# Antibody substitutions at a charged loop surface of 5-nitrosalicylic acid 1,2-dioxygenase

This site on bacterial 5-nitrosalicylic acid 1,2-dioxygenase posed a problem of mixed chemistry. Built largely from loops, it placed basic and acidic side chains beside aromatic and aliphatic ones. An antibody Fv had to cover the nonpolar patches while leaving the charged groups either paired or within reach of water.

Target sequence: MMEQPVYSAQAMEAARKDEAWGSLRWLASGRIGNAEGLTLGRVLIRKGAENPRHCHPNCEELLYLMRGRLEHTLGDETYTLEAGDTLRIPKGVFHNARSTGDEDADMIVAYDSADRQFVLEQP

Starting design: VH: QVQLVQSGAEVKKPGASVKVSCKASGYTFLGDIINWVRQAPRQGLEWMGMISPLFGPTRYAQKFKDRVTMTRDTSTSTVYMELSSLRSEDTAVYYCARSDEPVQSITTLPYWGQGTLVTVSS VL: DIVMTQTPLSLSVTPGQPASISCRSSESLDKGPILPKLYWYLHKPGQPPQLLIYLVSYRFSGVPDRFSGSGSGTDFTLKISRVEAEDVGVYYCMQGTEYPVTFGGGTKVEIK

The predicted pose of the binder on its target:
């Protein structure tokens, strides 16, 4: 059991996952062992890039855009997010985001499960 | 390429301890949980527990709780499973296994080490 | 602990014929999420277990489409539409819905 409740940004950086389109930092989750009911992440999508279409069958997602601009799909709909906007992504809805602003899109994501499921959309 | 490379086979006497290592290489060691699973001769697979390497928390199956300790060394990307008070029924192949984020849940185990045979005999 | 019971214990299949393996859990795996944590592995001699199917019905990367999974609640099935020589080994179901993670007893598949 972890005794201290403060998890440093340097530790999170050591666990960063890089993708062709950007990066993911899991700040709290069951995977890193500091959460039992939630997942919190920071996602960067490079200027002009997009992440793949996917869904989370077991959890709802909230996305808070700190910097940049997104064209974000939800099912068959597309929504524009500016910095400071929040998006709700329901369980099981296929979605992705394209970074369309003048800088990388930088966002916080939260899920109501410590073990979020991730399923890629199949053609 | 993700790889889990385990330490070599061991022969032990009853009452001794064994410490099996599992060295990760490839993408990100610290972002995922390492599980330990064993298989005794002519038996099925048995989950022993797991460790989250970044901060070190563990969860053990109740059967092993008093005898198993899982630790890690983040500087060498290695986790360890130590099983004490060995008995003949602990003779098994011991595997480490991990999930692959972001596409699976914690318990989805696509990547396995090659296995380590531990033989316990008098 | 959730007990996973597989049937049959062994299966002898003519090459090219279908095979079906059943897995029953002692408790429902429908625990809030619509995708239970139910998995299928193939354990070939001399190799570590291979993940075939995750979350009931999703094929892991590189797994041929002749493998399919289905089920809900307590009853789950792995089907192989046409068994090939490389499919020989012991198949295990596994549940990750509740700790401890538990496996079925295995189903040995052979070519006759």

Every structure and binding outcome here came from computation, not from experiment. Numbering is sequential along each chain. Antibody residues are marked heavy or light, and all other residues belong to the target.

## Step 1: Heavy Ser52Ala/Gln104Gly

In the starting design, heavy Ser52 in CDR-H2 hydrogen-bonded to the backbone of Arg31 and Ile32, and heavy Gln104 in CDR-H3 made a backbone hydrogen bond to Arg31. With both replaced, predicted affinity rose, and this became the best design so far.

The alanine only grazed Arg31, Ile32 and Gly33, while the glycine formed a backbone-to-backbone hydrogen bond with Phe118. Elsewhere, heavy Leu54 reached Ala15, heavy Glu101 met Trp26, and heavy Asp100 formed a salt bridge with Lys17. Glycine's flexibility may have let the loop settle differently, but neither substitution was tested alone.

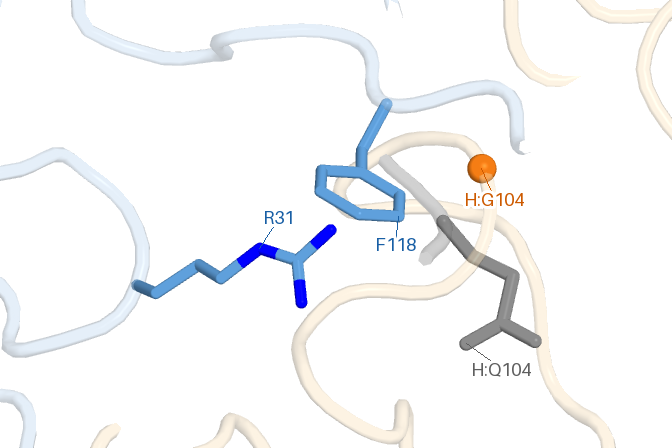
Heavy Gln104Gly, with the old side chain in gray, the new residue in orange, and target Arg31 and Phe118 in blue. In every panel, a dashed line is a polar contact in that particular model; the description keeps to bonds found in a majority of the models.

## Step 2: Heavy Ile33Val

Heavy Ile33 in CDR-H1 rested against Arg31. Shortening it to valine left predicted binding essentially unchanged, so isoleucine stayed.

Valine kept that contact, suggesting that the extra carbon mattered little. Heavy Ser99 gained a hydrogen bond to Arg31, while heavy Val103 lost its backbone bond to the same residue.

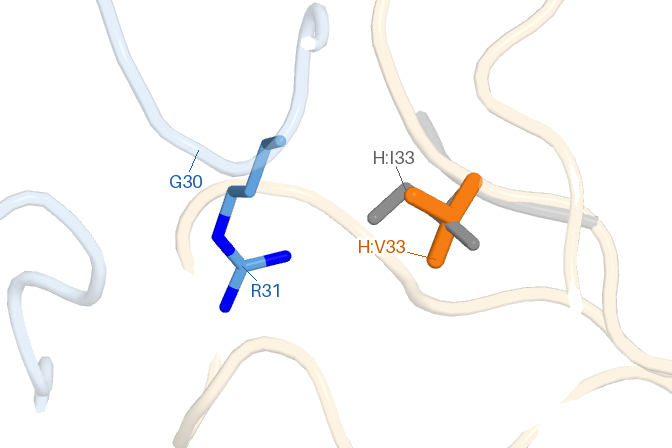
Heavy Ile33Val beside target Gly30 and Arg31.

## Step 3: Heavy Glu101Asp

Heavy Glu101 in CDR-H3 formed salt bridges with Arg31 and Arg116, lay against Lys17 and Trp26, and made a backbone hydrogen bond to Lys17. The modelled interaction was about as strong with aspartate, which was not kept.

The shorter acid lost the Arg116 bridge but added a hydrogen bond to Trp26 and packing against Arg31. These changes may have roughly cancelled.

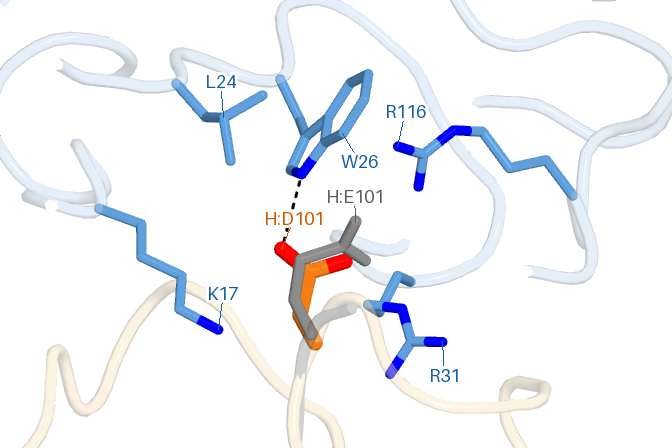
Heavy Glu101Asp among target Lys17, Leu24, Trp26, Arg31 and Arg116.

## Step 4: Heavy Glu101Tyr/Ser105Asn

Heavy Glu101 bridged Arg31 and Arg116, while heavy Ser105 hydrogen-bonded to Asp115 and, through the backbone, to Arg31. Predicted affinity fell sharply when both were changed, and the pair was dropped.

Tyrosine touched Lys17, Leu24, Trp26 and both arginines and hydrogen-bonded to Arg116, but the salt bridges were gone. Asparagine kept serine's bonds and pressed against Asp115. Heavy Leu54 lost contact with Ala15, and heavy Val103 lost its bond to Arg31. The larger residues may have strained the fit, though their separate effects were unknown.

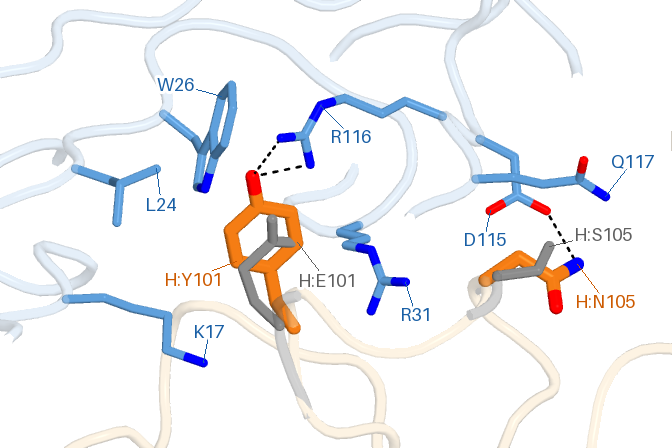
Heavy Glu101Tyr/Ser105Asn with target Lys17, Leu24, Trp26, Arg31, Asp115, Arg116 and Gln117.

## Step 5: Heavy Glu101Arg

This substitution reversed the charge of heavy Glu101, which sat among Lys17, Trp26, Arg31 and Arg116. The modelled interaction got weaker, and glutamate remained.

Arginine retained only packing against Lys17, and the salt bridge between heavy Asp100 and Lys17 also disappeared. A long, positive side chain was probably repelled by this basic cluster.

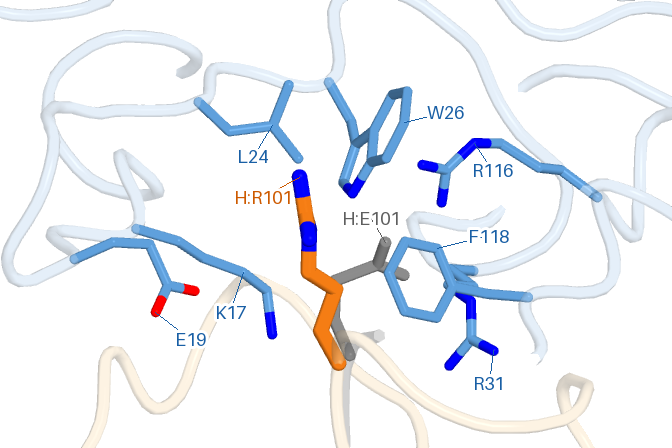
Heavy Glu101Arg with target Lys17, Glu19, Leu24, Trp26, Arg31, Arg116 and Phe118.

## Step 6: Heavy Pro102Tyr

Heavy Pro102 in CDR-H3 leaned on Phe118. Tyrosine improved predicted binding and was carried forward.

Its ring lay against Glu19, Leu24 and Phe118, and it hydrogen-bonded to Glu19. An aromatic residue with a polar tip plausibly suited this nonpolar patch edged by an acid. The surroundings shifted too: Lys17 traded its salt bridge with heavy Asp100 for one with heavy Asp32, and heavy Glu101 lost its bridge to Arg31.

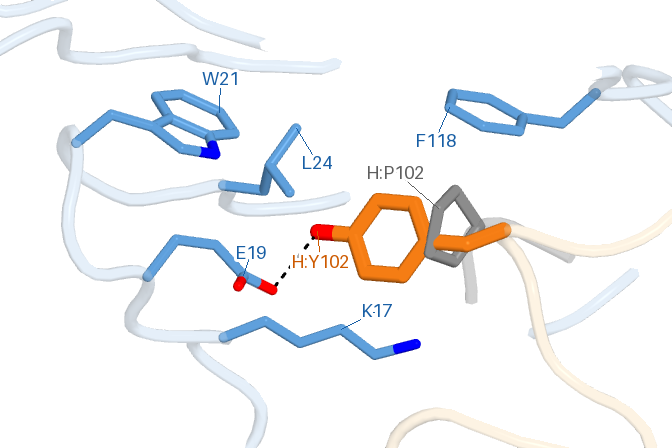
Heavy Pro102Tyr near target Lys17, Glu19, Trp21, Leu24 and Phe118.

## Step 7: Heavy Pro57Lys

Heavy Pro57 in CDR-H2 sat against Gly33. Predicted affinity rose with lysine, giving a new best design so far.

Lysine touched the same glycine and nothing new, so the contacts did not explain the gain. Relief of proline's backbone constraint or longer-range attraction to Glu36 might have contributed.

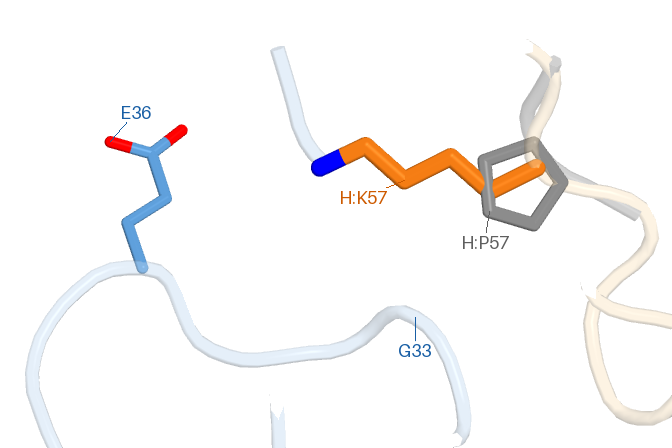
Heavy Pro57Lys with target Gly33 and Glu36.

## Step 8: Light Ile34Gly

Light Ile34 in CDR-L1 made contact with Lys91. Removing its side chain made the modelled interaction stronger, and glycine was retained.

The glycine merely brushed Pro57, Asn58 and Gln117, so no new contact accounted for the result. The loop may have benefited from less bulk or more backbone freedom.

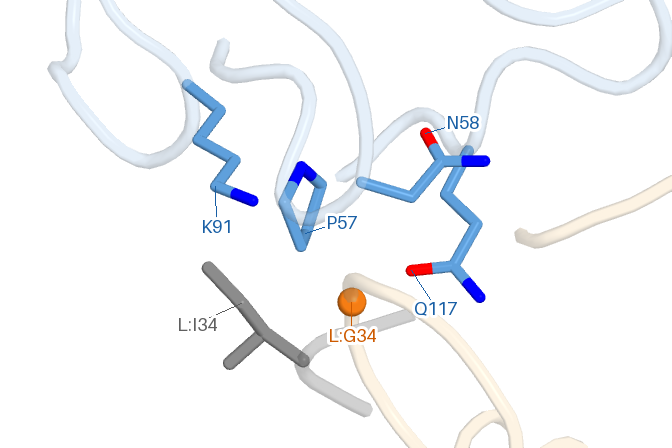
Light Ile34Gly near target Pro57, Asn58, Lys91 and Gln117.

## Step 9: Heavy Ile106Asp

Heavy Ile106 in CDR-H3 covered Gly30, Arg31 and Asp115 and made a backbone hydrogen bond to Asp115. Predicted affinity hardly moved with aspartate, and isoleucine stayed.

Aspartate kept the backbone bond and the contact with Asp115, but lost the other packing and brought like charges together. A new backbone hydrogen bond from light Arg59 to Gln122 may have offset some of that cost.

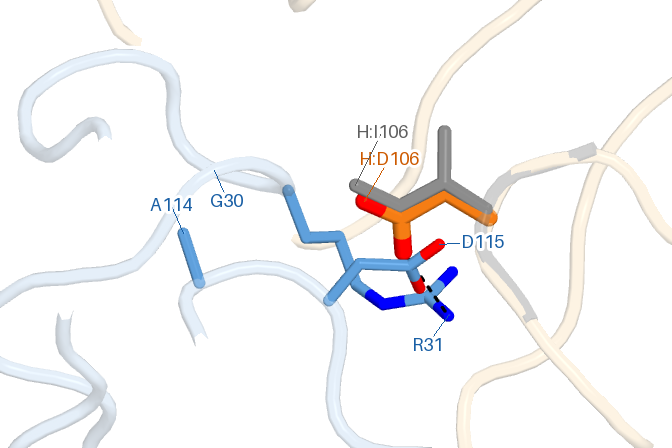
Heavy Ile106Asp with target Gly30, Arg31, Ala114 and Asp115.

## Step 10: Heavy Ala52Val/Gly104Asp

Heavy Ala52 skimmed Arg31, Ile32 and Gly33, and heavy Gly104 shared a backbone hydrogen bond with Phe118. Enlarging both greatly reduced predicted binding, so neither change was kept.

Valine packed against Ile32 and aspartate preserved the Phe118 bond, while heavy Phe55 lost contact with Met12. These modest changes did not explain so large a fall. Crowding or backbone strain was possible at either position.

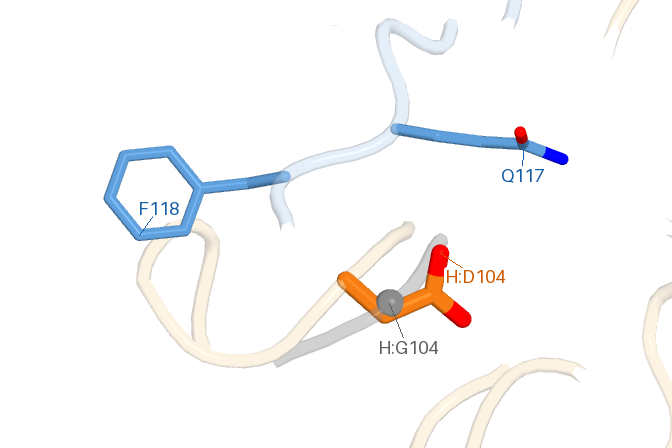
Heavy Gly104Asp beside target Gln117 and Phe118.

## Step 11: Light Pro33Gly

Light Pro33 in CDR-L1 rested on Asn58. With glycine, the modelled interaction held about steady, and proline remained.

Glycine had only glancing contact with Pro57, Asn58 and Lys91, which suggested that the proline's packing contributed little.

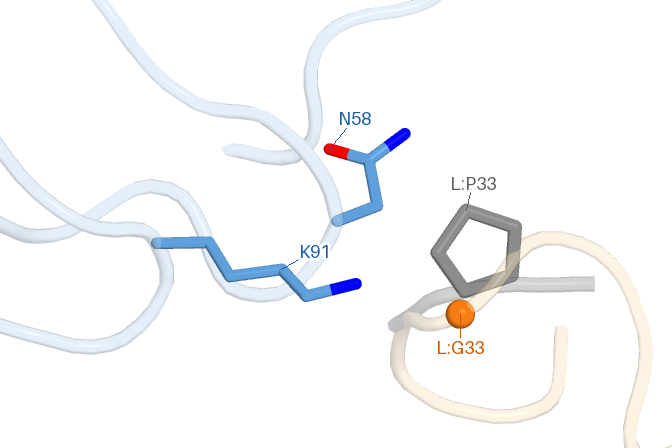
Light Pro33Gly with target Asn58 and Lys91.

## Step 12: Light Arg59His

Light Arg59 in CDR-L2 scarcely reached Gln122. Histidine left predicted binding about the same and was not adopted.

Its contact with Gln122 was just as faint. The position was probably too peripheral for this change in size and charge to matter.

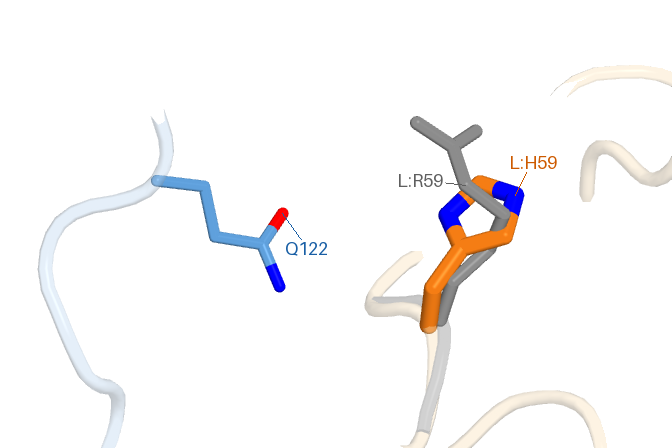
Light Arg59His near target Gln122.

## Step 13: Heavy Glu101Asp

In the best design so far, heavy Glu101 now formed salt bridges with Lys17 and Arg116, hydrogen-bonded to Trp26, and lay against Lys17, Trp26 and Arg31. Aspartate again made no appreciable difference to predicted affinity, and glutamate stayed.

The shorter acid bridged Lys17 and Arg31, kept the Trp26 bond and made a backbone hydrogen bond to Arg116. Heavy Asp32 lost its bridge to Arg31, so the charges appeared to swap partners without net benefit.

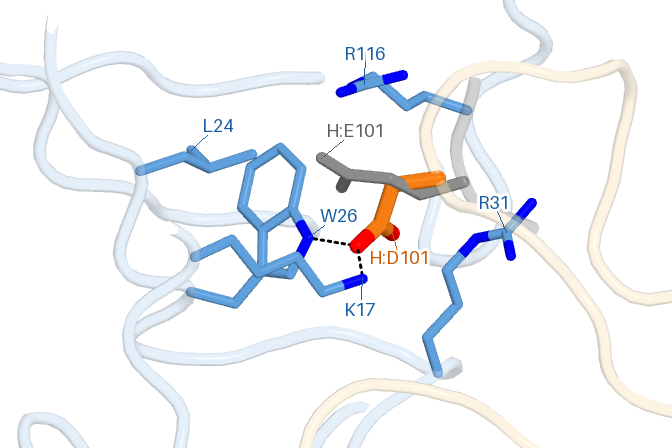
Heavy Glu101Asp with target Lys17, Leu24, Trp26, Arg31 and Arg116.

## Step 14: Heavy Asp100Tyr

Heavy Asp100 by now made only marginal contact with Arg31. Predicted binding was effectively unchanged by tyrosine, which was set aside.

The ring likewise only grazed Arg31, although heavy Glu101 gained contact with Leu24 and a salt bridge to Arg31. The added bulk apparently found little target surface to cover.

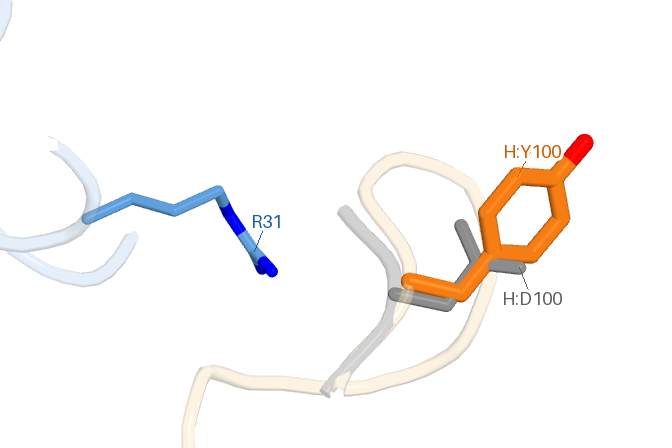
Heavy Asp100Tyr beside target Arg31.

## Step 15: Heavy Glu101Val

Valine removed the acidic group through which heavy Glu101 paired with Lys17 and Arg116. The modelled interaction was neither clearly stronger nor weaker, and glutamate was retained.

Valine nestled against Lys17, Leu24, Trp26 and Arg31 and made a backbone hydrogen bond to Arg116. Compact nonpolar packing seemed able to replace the salt bridges, perhaps because burying a charge carries its own cost.

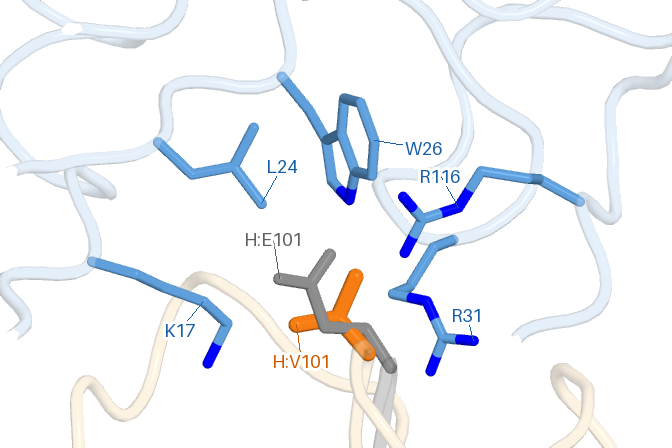
Heavy Glu101Val among target Lys17, Leu24, Trp26, Arg31 and Arg116.

## The best design and what the predictions favored

The best design overall emerged at step 8 and combined heavy Ser52Ala/Pro57Lys/Pro102Tyr/Gln104Gly with light Ile34Gly. Its predicted binding was greatly improved over the start, and its interface was modelled with confidence.

Final design: VH: QVQLVQSGAEVKKPGASVKVSCKASGYTFLGDIINWVRQAPRQGLEWMGMIAPLFGKTRYAQKFKDRVTMTRDTSTSTVYMELSSLRSEDTAVYYCARSDEYVGSITTLPYWGQGTLVTVSS VL: DIVMTQTPLSLSVTPGQPASISCRSSESLDKGPGLPKLYWYLHKPGQPPQLLIYLVSYRFSGVPDRFSGSGSGTDFTLKISRVEAEDVGVYYCMQGTEYPVTFGGGTKVEIK

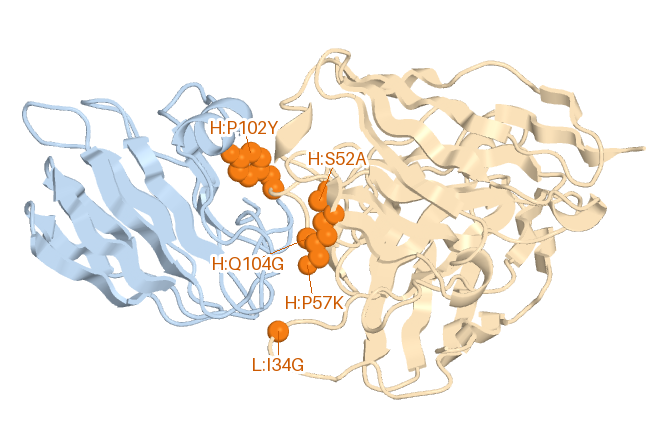
The whole final complex, with the target in pale blue, the antibody in pale orange, and side chains that differ from the start as orange spheres.

CDR-H3 carried the center of the modelled interface. The predictions favored tyrosine at heavy 102, spanning Glu19, Leu24 and Phe118. At heavy 101, facing Trp26 and the basic cluster, glutamate, aspartate and valine served about equally, so negative charge was optional. Small residues were favored as a pair at heavy 52 and 104, as were lysine at heavy 57 and glycine at light 34 individually.

Around this center, heavy Leu30, Leu54 and Phe55 covered the nonpolar surface around Met12, Ala15 and Ile32. Heavy Asp32 paired with Lys17 and Arg31, and light Lys37 with Asp115, though none of these supporting residues was varied. Heavy 33, 100 and 106 and light 33 and 59 each tolerated the alternative tried.

The predictions argued against arginine at heavy 101, and against the bulkier pairs heavy Glu101Tyr/Ser105Asn and heavy Ala52Val/Gly104Asp, even where the larger side chains touched more of the target.